# Substitutions at the interface of a minibinder with thiamine-phosphate synthase

## The starting design

The starting design was a helical minibinder of 75 residues, set against a largely loop-built surface of a bacterial thiamine-phosphate synthase. All structures and outcomes described here were computed, and none was measured in an experiment.

Target sequence: MTIRHSLQVYFIMGSNNCIDNPLYVLEQALAGGITMFQFREKGRGAKTGTDKQKLALQMKELCRRYHVPFLVNDDVDLAIKVGADGIHVGQEDEPIDSVRRRCPEHFIVGVSATNVHEAVEADSAGADYIGAGPVFATATKHDAKTPIGLEGLAEIRRLIGNTPLVAIGGIQEKNAAEVIKAGADGISVISAISASENALTAAQQLKLRTIVN

Starting design: MNFTKEQHEELIELAIQLDKKYEADVSEEEIRSWSDDQLLEYIAEFLGLPAEEIVAGQPSFEAQAKFVRRFVAKN

Backbone model:
């Protein structure tokens, strides 16, 4: 399976993104047909140390059984330690050159981009995929960036050429098809699956919306 | 996002409950002074989410508030 195809439904979750057991939620999402998973354990009350590592290992094993790539958000040391399939970093995290030097050669390296300039830079630096957004998100604080919108996503697609591109931010069942039509290879969600009443059904419905005629 | 006065008050109460649950020690007076955006951002920190993901995950304010209340009630 290519990286591009694995971006179709890219689920992101940590233990504090859901009410139910996060391993149960992940297994339901996997059964629902997600194509990539990112372990993102952040925020108040997030697991740390050995508890974080234990959860990462358990989630990795679930993903392995469903043949879904398992990536770690931000934490390069953890990604290496648990033997992840890759790492995802943002603009304020370790630079891609440093990540490449520290990680096994086979690691998938994804980079977030909040604008055209960041996307072009990440592409030039050799990211395996680019996560562009927020597409639909509303600015929530003084220095927050404006959403790039469908137009910004399309511009990024044009400028990075054939590089695998996943869209991030504010994506739901109702707007997923428009994201794909704008040029993304897939969608990335957290709460659309993790906070749903039924993670299996939510994942299935999102996947159906990524299939564009 | 534009919330009603009643919705704003509910955000205040949810933020206070999360603050107490996690012993974050921000005063109730300060929390009550915050805008809707500040309240959402604070709540999102406890849920480990960007604030826009709270909005994206639920079809309505009522559903969002219910999710946060259930989060507060869990161990």
């Amino acid at each position: 399976m290519t990286i591009r195809h694995s971006l179709q439904v890219y689920f992101i979750m940590g233990s504090n993104n859901c009410i139910d057991n996060p391993l149960y939620v992940l297994e339901q999402a996997l059964a629902g047909g997600i194509t990539m998973f990112q372990f993102r354990e952040k925020g108040r009350g997030a697991k740390t140390g050995t508890d974080k590592q234990k959860l990462a290992l358990q989630m990795k094993e679930l993903c392995r059984r469903y043949h879904v790539p398992f990536l770690v958000n931000d934490d390069v040391d953890l990604a290496i330690k648990v033997g992840a399939d890759g790492i995802h970093v943002g603009q304020e995290d370790e630079p891609i050159d440093s990540v490449r030097r520290r990680c096994p050669e086979h690691f998938i390296v994804g980079v977030s981009a909040t604008n055209v300039h960041e996307a072009v830079e990440a592409d030039s630096a050799g990211a395996d995929y680019i996560g562009a957004g927020p597409v639909f998100a509303t600015a929530t604080k003084h220095d927050a960036k404006t959403p790039i919108g469908l137009e910004g996503l399309a511009e990024i697609r044009r400028l990075i050429g054939n590089t695998p591109l996943v869209a991030i931010g504010g994506i739901q069942e109702k707007n997923a098809a428009e994201v794909i039509k704008a040029g993304a290879d897939g969608i990335s969600v957290i709460s659309a699956i993790s906070a749903s009443e039924n993670a299996l059904t939510a994942a299935q419905q999102l996947k159906l919306r990524t299939i564009v005629n | 996002m534009n919330f009603t006065k009643e919705q704003h008050e509910e955000l205040i109460e949810l933020a206070i409950q999360l603050d107490k649950k996690y012993e974050a020690d921000v005063s109730e007076e300060e929390i009550r002074s915050w805008s809707d955006d500040q309240l959402l951002e604070y709540i999102a920190e406890f849920l480990g989410l960007p604030a826009e993901e709270i909005v994206a995950g639920q079809p309505s304010f009522e559903a969002q508030a219910k999710f946060v209340r259930r989060f507060v009630a869990k161990n």

The binder's third helix ran past target Thr140 and Arg44, and the following loop lay against target Asn17, Arg40 and Ile190. The fourth helix and the loop after it met target Ala137, Ser191 and Ala195, while the fifth helix covered target Ile19. Each trial altered the best binder so far, called the parent, and was judged against it.

## Around target Ser191 and Ala195

Trial 1 changed serine 35 to aspartate, glutamate 53 to aspartate and glycine 57 to alanine, and was predicted to weaken binding greatly. In the parent, Glu53 and the backbone of Gly57 both hydrogen-bonded to target Ser191, while Ser35 made no lasting contact. The variant could not be placed reliably on the target, so its contacts offered no explanation.

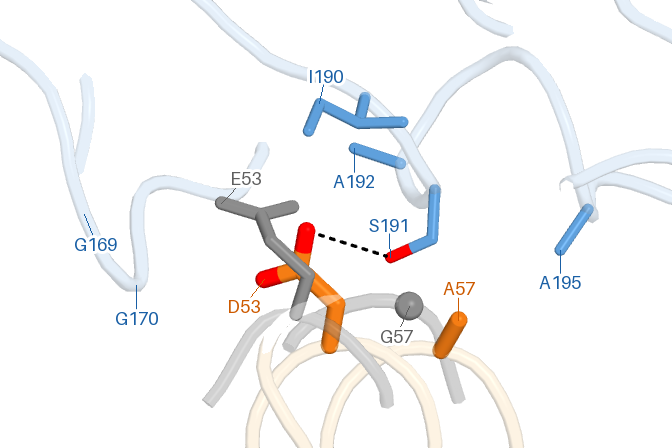
Glutamate 53 to aspartate and glycine 57 to alanine near target Ile190 and Ser191, with old side chains gray, new ones orange and target residues blue. The close-ups each come from a single predicted structure, whose polar contacts are dashed; the text counts only contacts that most of the models share.

Trial 2 combined serine 35 to aspartate, glutamate 52 to aspartate and glutamate 53 to aspartate, and was predicted to strengthen binding. Asp52 added target Pro134 to an existing contact with Ala137, Asp53 kept hydrogen bonds to target Ser191, and Asp35 brushed target Lys141 and His142. All three were carried forward, although none could be credited alone. The two shared substitutions were evidently tolerable here, which cast suspicion on Ala57 in the first trial.

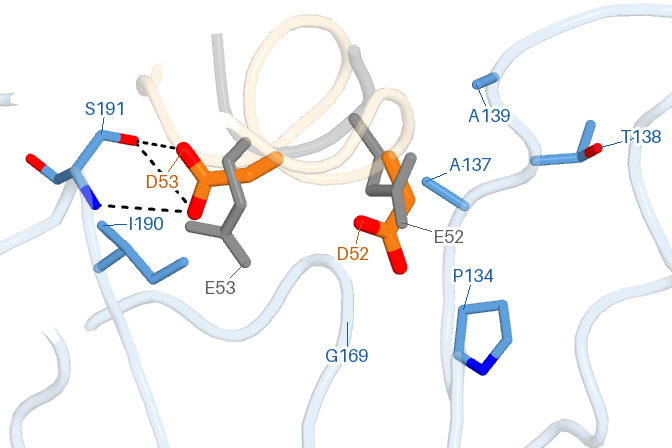
Glutamates 52 and 53 to aspartate, with target Pro134, Ala137, Ile190 and Ser191.

In trial 3, phenylalanine 67 to valine was predicted to weaken binding severely. The ring had rested on target Cys18, Ile19 and Ala195, and without it no dependable binding arrangement emerged. Valine, though also hydrophobic, was probably too small to span this patch.

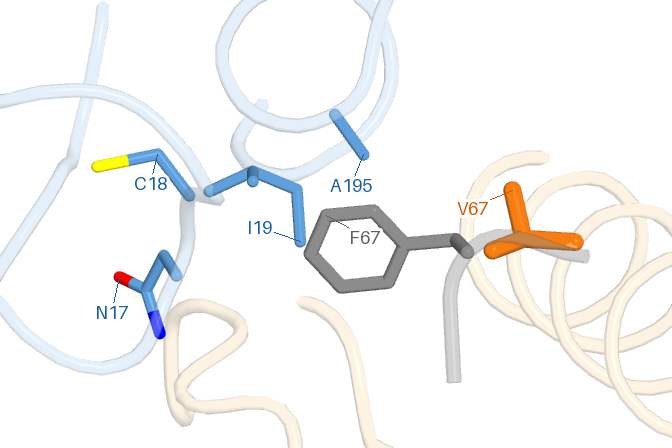
Phenylalanine 67 to valine, overlaid on the parent's pose, with target Cys18, Ile19 and Ala195.

Trial 4 returned aspartate 53 to glutamate, and much weaker binding was predicted. The hydrogen bonds to target Ser191 gave way to glancing contacts with that residue and its neighbours, and binder Leu49 left target Asn17. Because glutamate had bonded to Ser191 in the starting design, the advantage of the shorter acid seemed to depend on the accompanying substitutions.

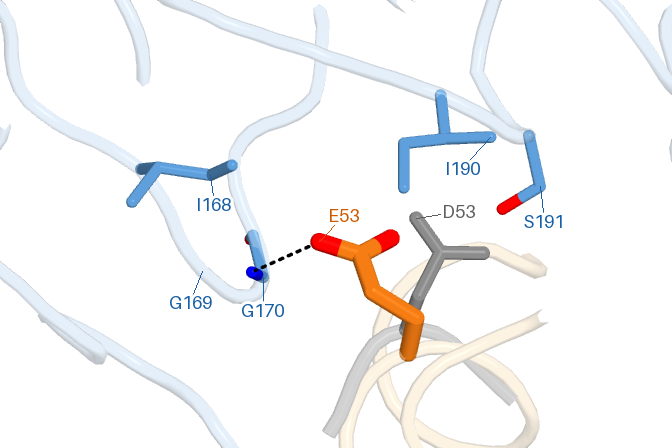
Aspartate 53 to glutamate, with target Gly169, Gly170, Ile190 and Ser191.

Glutamine 58 to phenylalanine, in trial 5, was predicted to strengthen binding. The position kept its backbone hydrogen bond to target Gln172 and exchanged a bond to the Ser191 backbone for packing against Ser191 and Ala195. Binder Gly57 also regained its hydrogen bond to Ser191. A broad ring plausibly covered these small residues better than a flexible amide, and the variant became the parent.

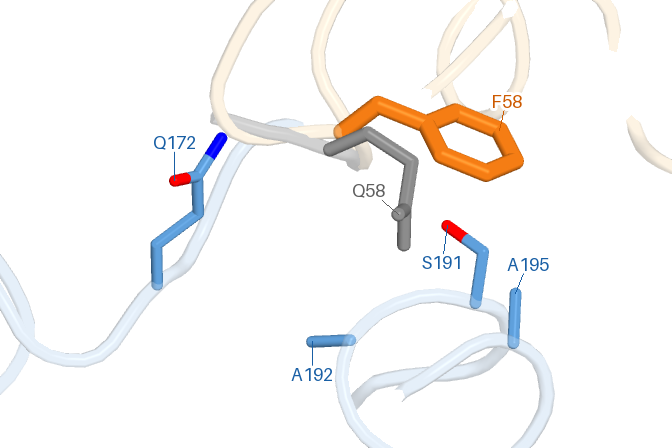
Glutamine 58 to phenylalanine, with target Gln172, Ser191 and Ala195.

## Along the target loop from Pro134 to Asp143

Trial 6 changed glutamate 41 to histidine, proline 50 to aspartate and glycine 57 to glutamine, which together were predicted to weaken binding sharply. His41 still bonded to target Thr140 but no longer lay against His142. Asp50 lost the proline's packing against target Arg40 and Ile190, and Gln57 touched target Ser191 without the glycine's backbone hydrogen bond. Any of these losses could have contributed.

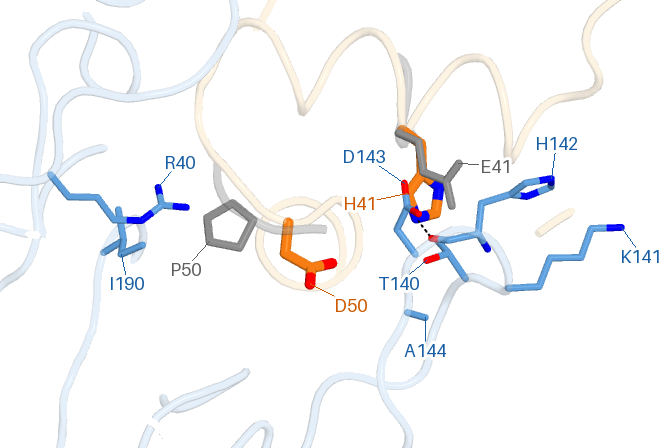
Glutamate 41 to histidine and proline 50 to aspartate, with target Arg40, Thr140, His142 and Ile190.

For valine 55 to proline, in trial 7, the prediction was far weaker binding. Valine had only grazed target Thr138 and Thr140, and proline made no stable contact, yet binder Glu41 also lost its hold on Thr140 and His142. Lacking a backbone amide hydrogen, proline may have distorted the fourth helix and displaced its surroundings.

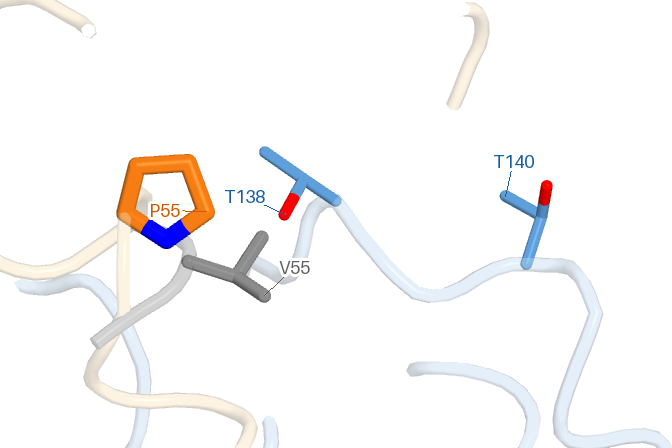
Valine 55 to proline, with target Thr138 and Thr140.

Trial 8, aspartate 35 to histidine, was predicted to weaken binding. In this parent, Asp35 formed a salt bridge with target Lys141, whereas the largely neutral histidine found no regular partner. Binder Asp37 and Glu41 also lost contacts with the same loop, suggesting that the charge pair helped hold it alongside the third helix.

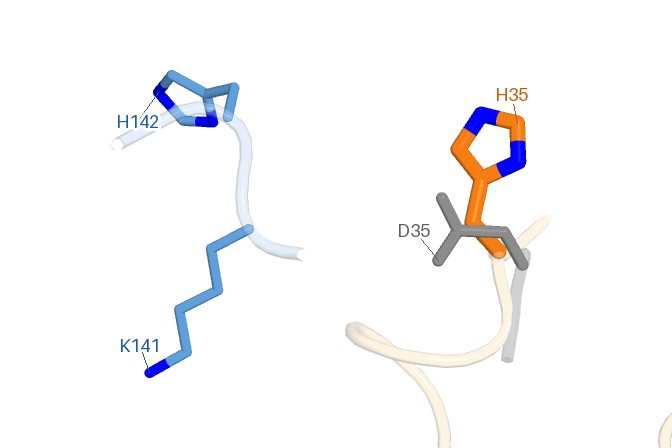
Aspartate 35 to histidine, with target Lys141 and His142.

Trial 9 brought together glutamine 38 to glutamate, glutamate 41 to lysine and alanine 56 to isoleucine, and weaker binding was predicted. Glu38 fell away from target His142, and Lys41 traded contacts with target Thr140 and His142 for a marginal one with Asp143. The larger Ile56 added packing against target Thr138 and Gly170, and nearby binder residues gained contacts too, but the losses apparently outweighed them.

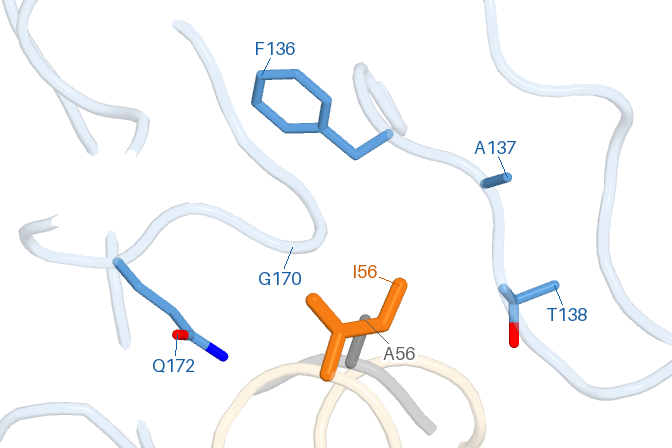
Alanine 56 to isoleucine, with target Ala137, Thr138, Gly170 and Gln172.

## The surface spanning target Ile19, Arg44 and Ala195

In trial 10, leucine 49 to threonine, valine 55 to isoleucine and phenylalanine 71 to lysine were jointly predicted to weaken binding. Thr49 only skimmed target Asn17 and Ile190, where leucine had packed, and Ile55 remained as peripheral as valine. Lys71 replaced ring packing against target Asn16 and Ile19 with hydrogen bonds to the backbone of Asn16 and Cys18. Reduced nonpolar contact was a plausible cause, although no substitution was isolated.

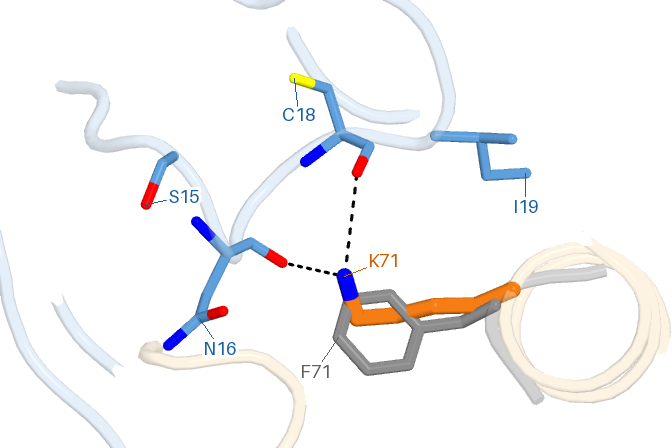
Phenylalanine 71 to lysine, with target Asn16, Cys18 and Ile19.

Trial 11 changed phenylalanine 58 to glutamate and was predicted to weaken binding greatly. Glu58 formed a salt bridge with target Lys174 but left Gln172, Ser191 and Ala195, and binder Asp35 and Glu41 lost contacts as well. The new charge pair appeared to be a poor exchange for the ring's packing and the backbone hydrogen bond.

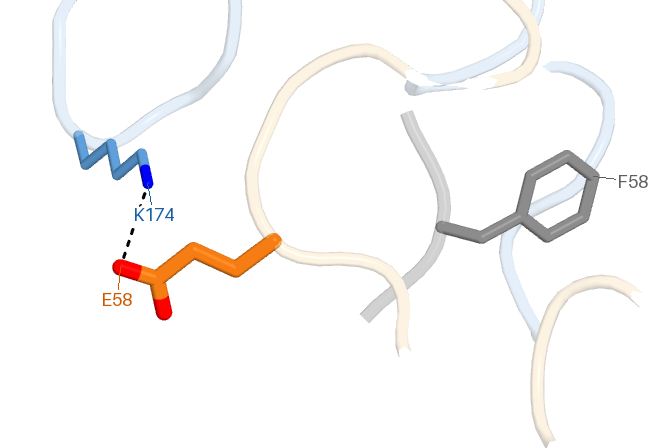
Phenylalanine 58 to glutamate beside target Lys174, with the parent overlaid on the variant's pose.

Proline 50 to aspartate, made alone in trial 12, was predicted to weaken binding. Packing against target Arg40 and Ile190 again disappeared, as did the hydrogen bond from binder Gly48 to target Asn17, and no salt bridge with Arg40 formed. Proline probably supplied both a packing surface and a useful loop shape. The penalty was smaller than in trial 6, implying that at least one other substitution there had added to it.

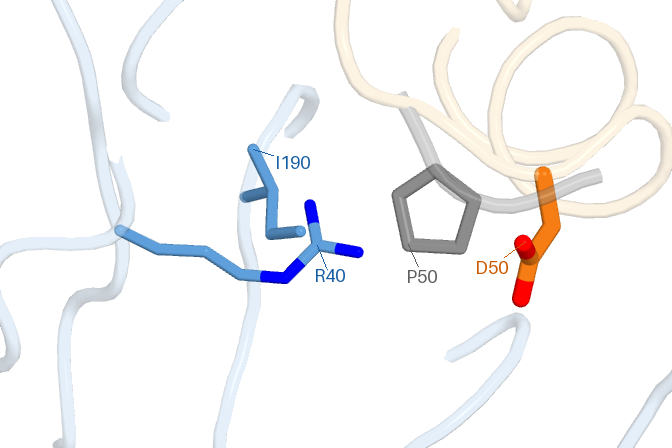
Proline 50 to aspartate, with target Arg40 and Ile190.

Trial 13 changed leucine 49 to valine, lysine 66 to leucine and phenylalanine 67 to alanine, and predicted binding weakened severely. The parent had used Leu49 against target Asn17 and Ile190, Lys66 in a salt bridge with target Glu197, and Phe67 over the patch around target Ile19. The variant had no trustworthy placement. Trial 3 suggested that removing the ring might suffice to explain this, leaving the other substitutions unresolved.

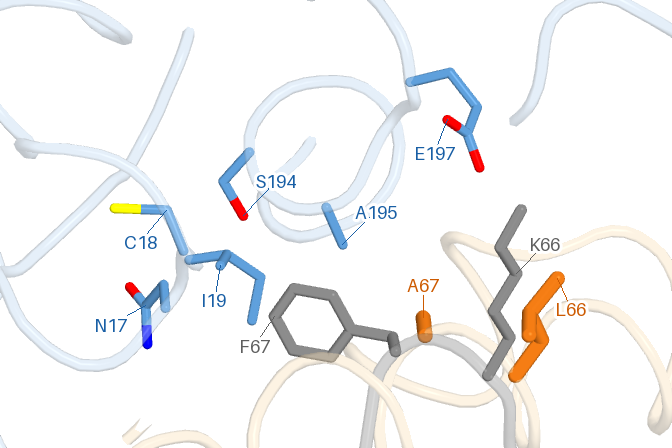
Phenylalanine 67 to alanine and lysine 66 to leucine, overlaid on the parent's pose, with target Ile19, Ala195 and Glu197.

In trial 14, phenylalanine 46 to arginine was predicted to weaken binding by a wide margin. The ring had lain against target Arg44, and its replacement put two positive charges close together. The binder shifted, and its Asp35, Asp37 and Glu41 lost polar contacts with target Thr140 and Lys141, consistent with repulsion and lost packing unsettling the third helix.

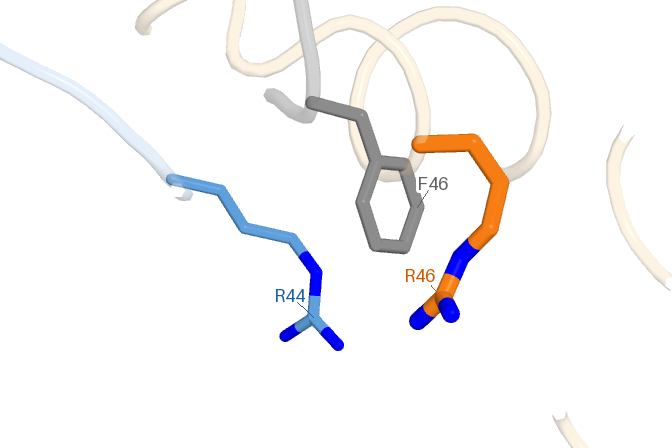
Phenylalanine 46 to arginine, with target Arg44.

Valine 68 to threonine, in trial 15, was predicted to strengthen binding and was retained. This fifth-helix substitution replaced a methyl group with a hydroxyl while preserving the branched shape. Neither residue made sustained contact with the target, so the contacts did not explain the gain.

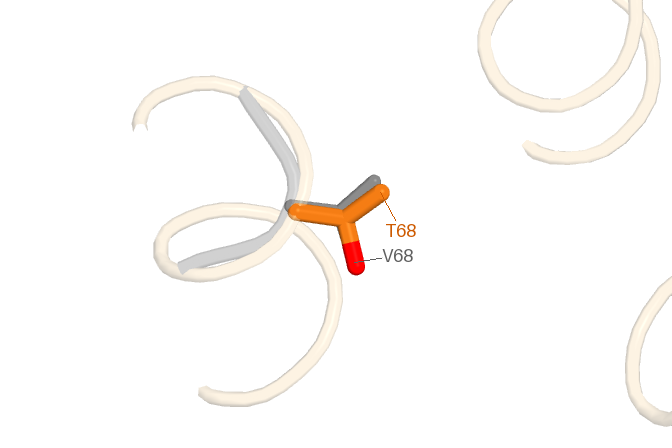
Valine 68 to threonine, with no target residue near enough to be drawn.

## What the target favored

The best design came from trial 15 and was predicted to bind far more strongly than the starting design. It carried serine 35 to aspartate, glutamates 52 and 53 to aspartate, glutamine 58 to phenylalanine and valine 68 to threonine.

Final design: MNFTKEQHEELIELAIQLDKKYEADVSEEEIRSWDDDQLLEYIAEFLGLPADDIVAGFPSFEAQAKFTRRFVAKN

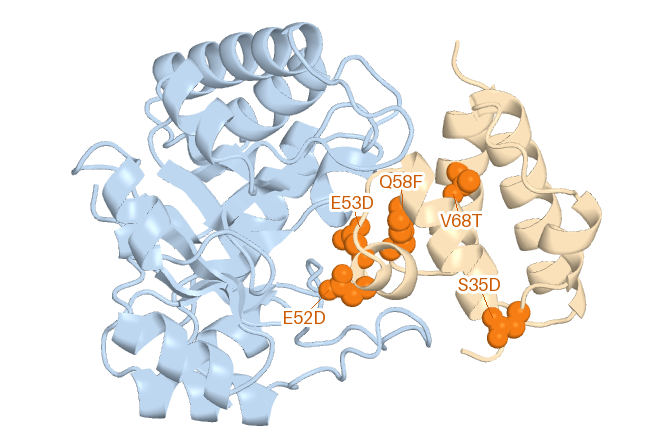
The final complex, with the target pale blue, the binder pale orange and side chains differing from the start shown as orange spheres.

The predictions favored aromatic rings at binder position 46 against target Arg44, at 58 over target Ser191 and Ala195, and at 67 across target Cys18, Ile19 and Ala195. They also favored proline at 50 beside target Arg40 and Ile190, an acid at 35 facing target Lys141 and, in this background, the short aspartate at 53 for target Ser191. Support for keeping binder Glu41, Leu49, Gly57 and Phe71 was less direct, coming only from combined substitutions.

The predictions disfavored shrinking the ring at 67, placing positive charge beside target Arg44, replacing the packing residues at 50 or 58 with acids, and putting proline at 55 in the fourth helix. Overall, the preferred binder paired well-fitted rings with backbone hydrogen bonds and presented acidic side chains to the target loop around Lys141.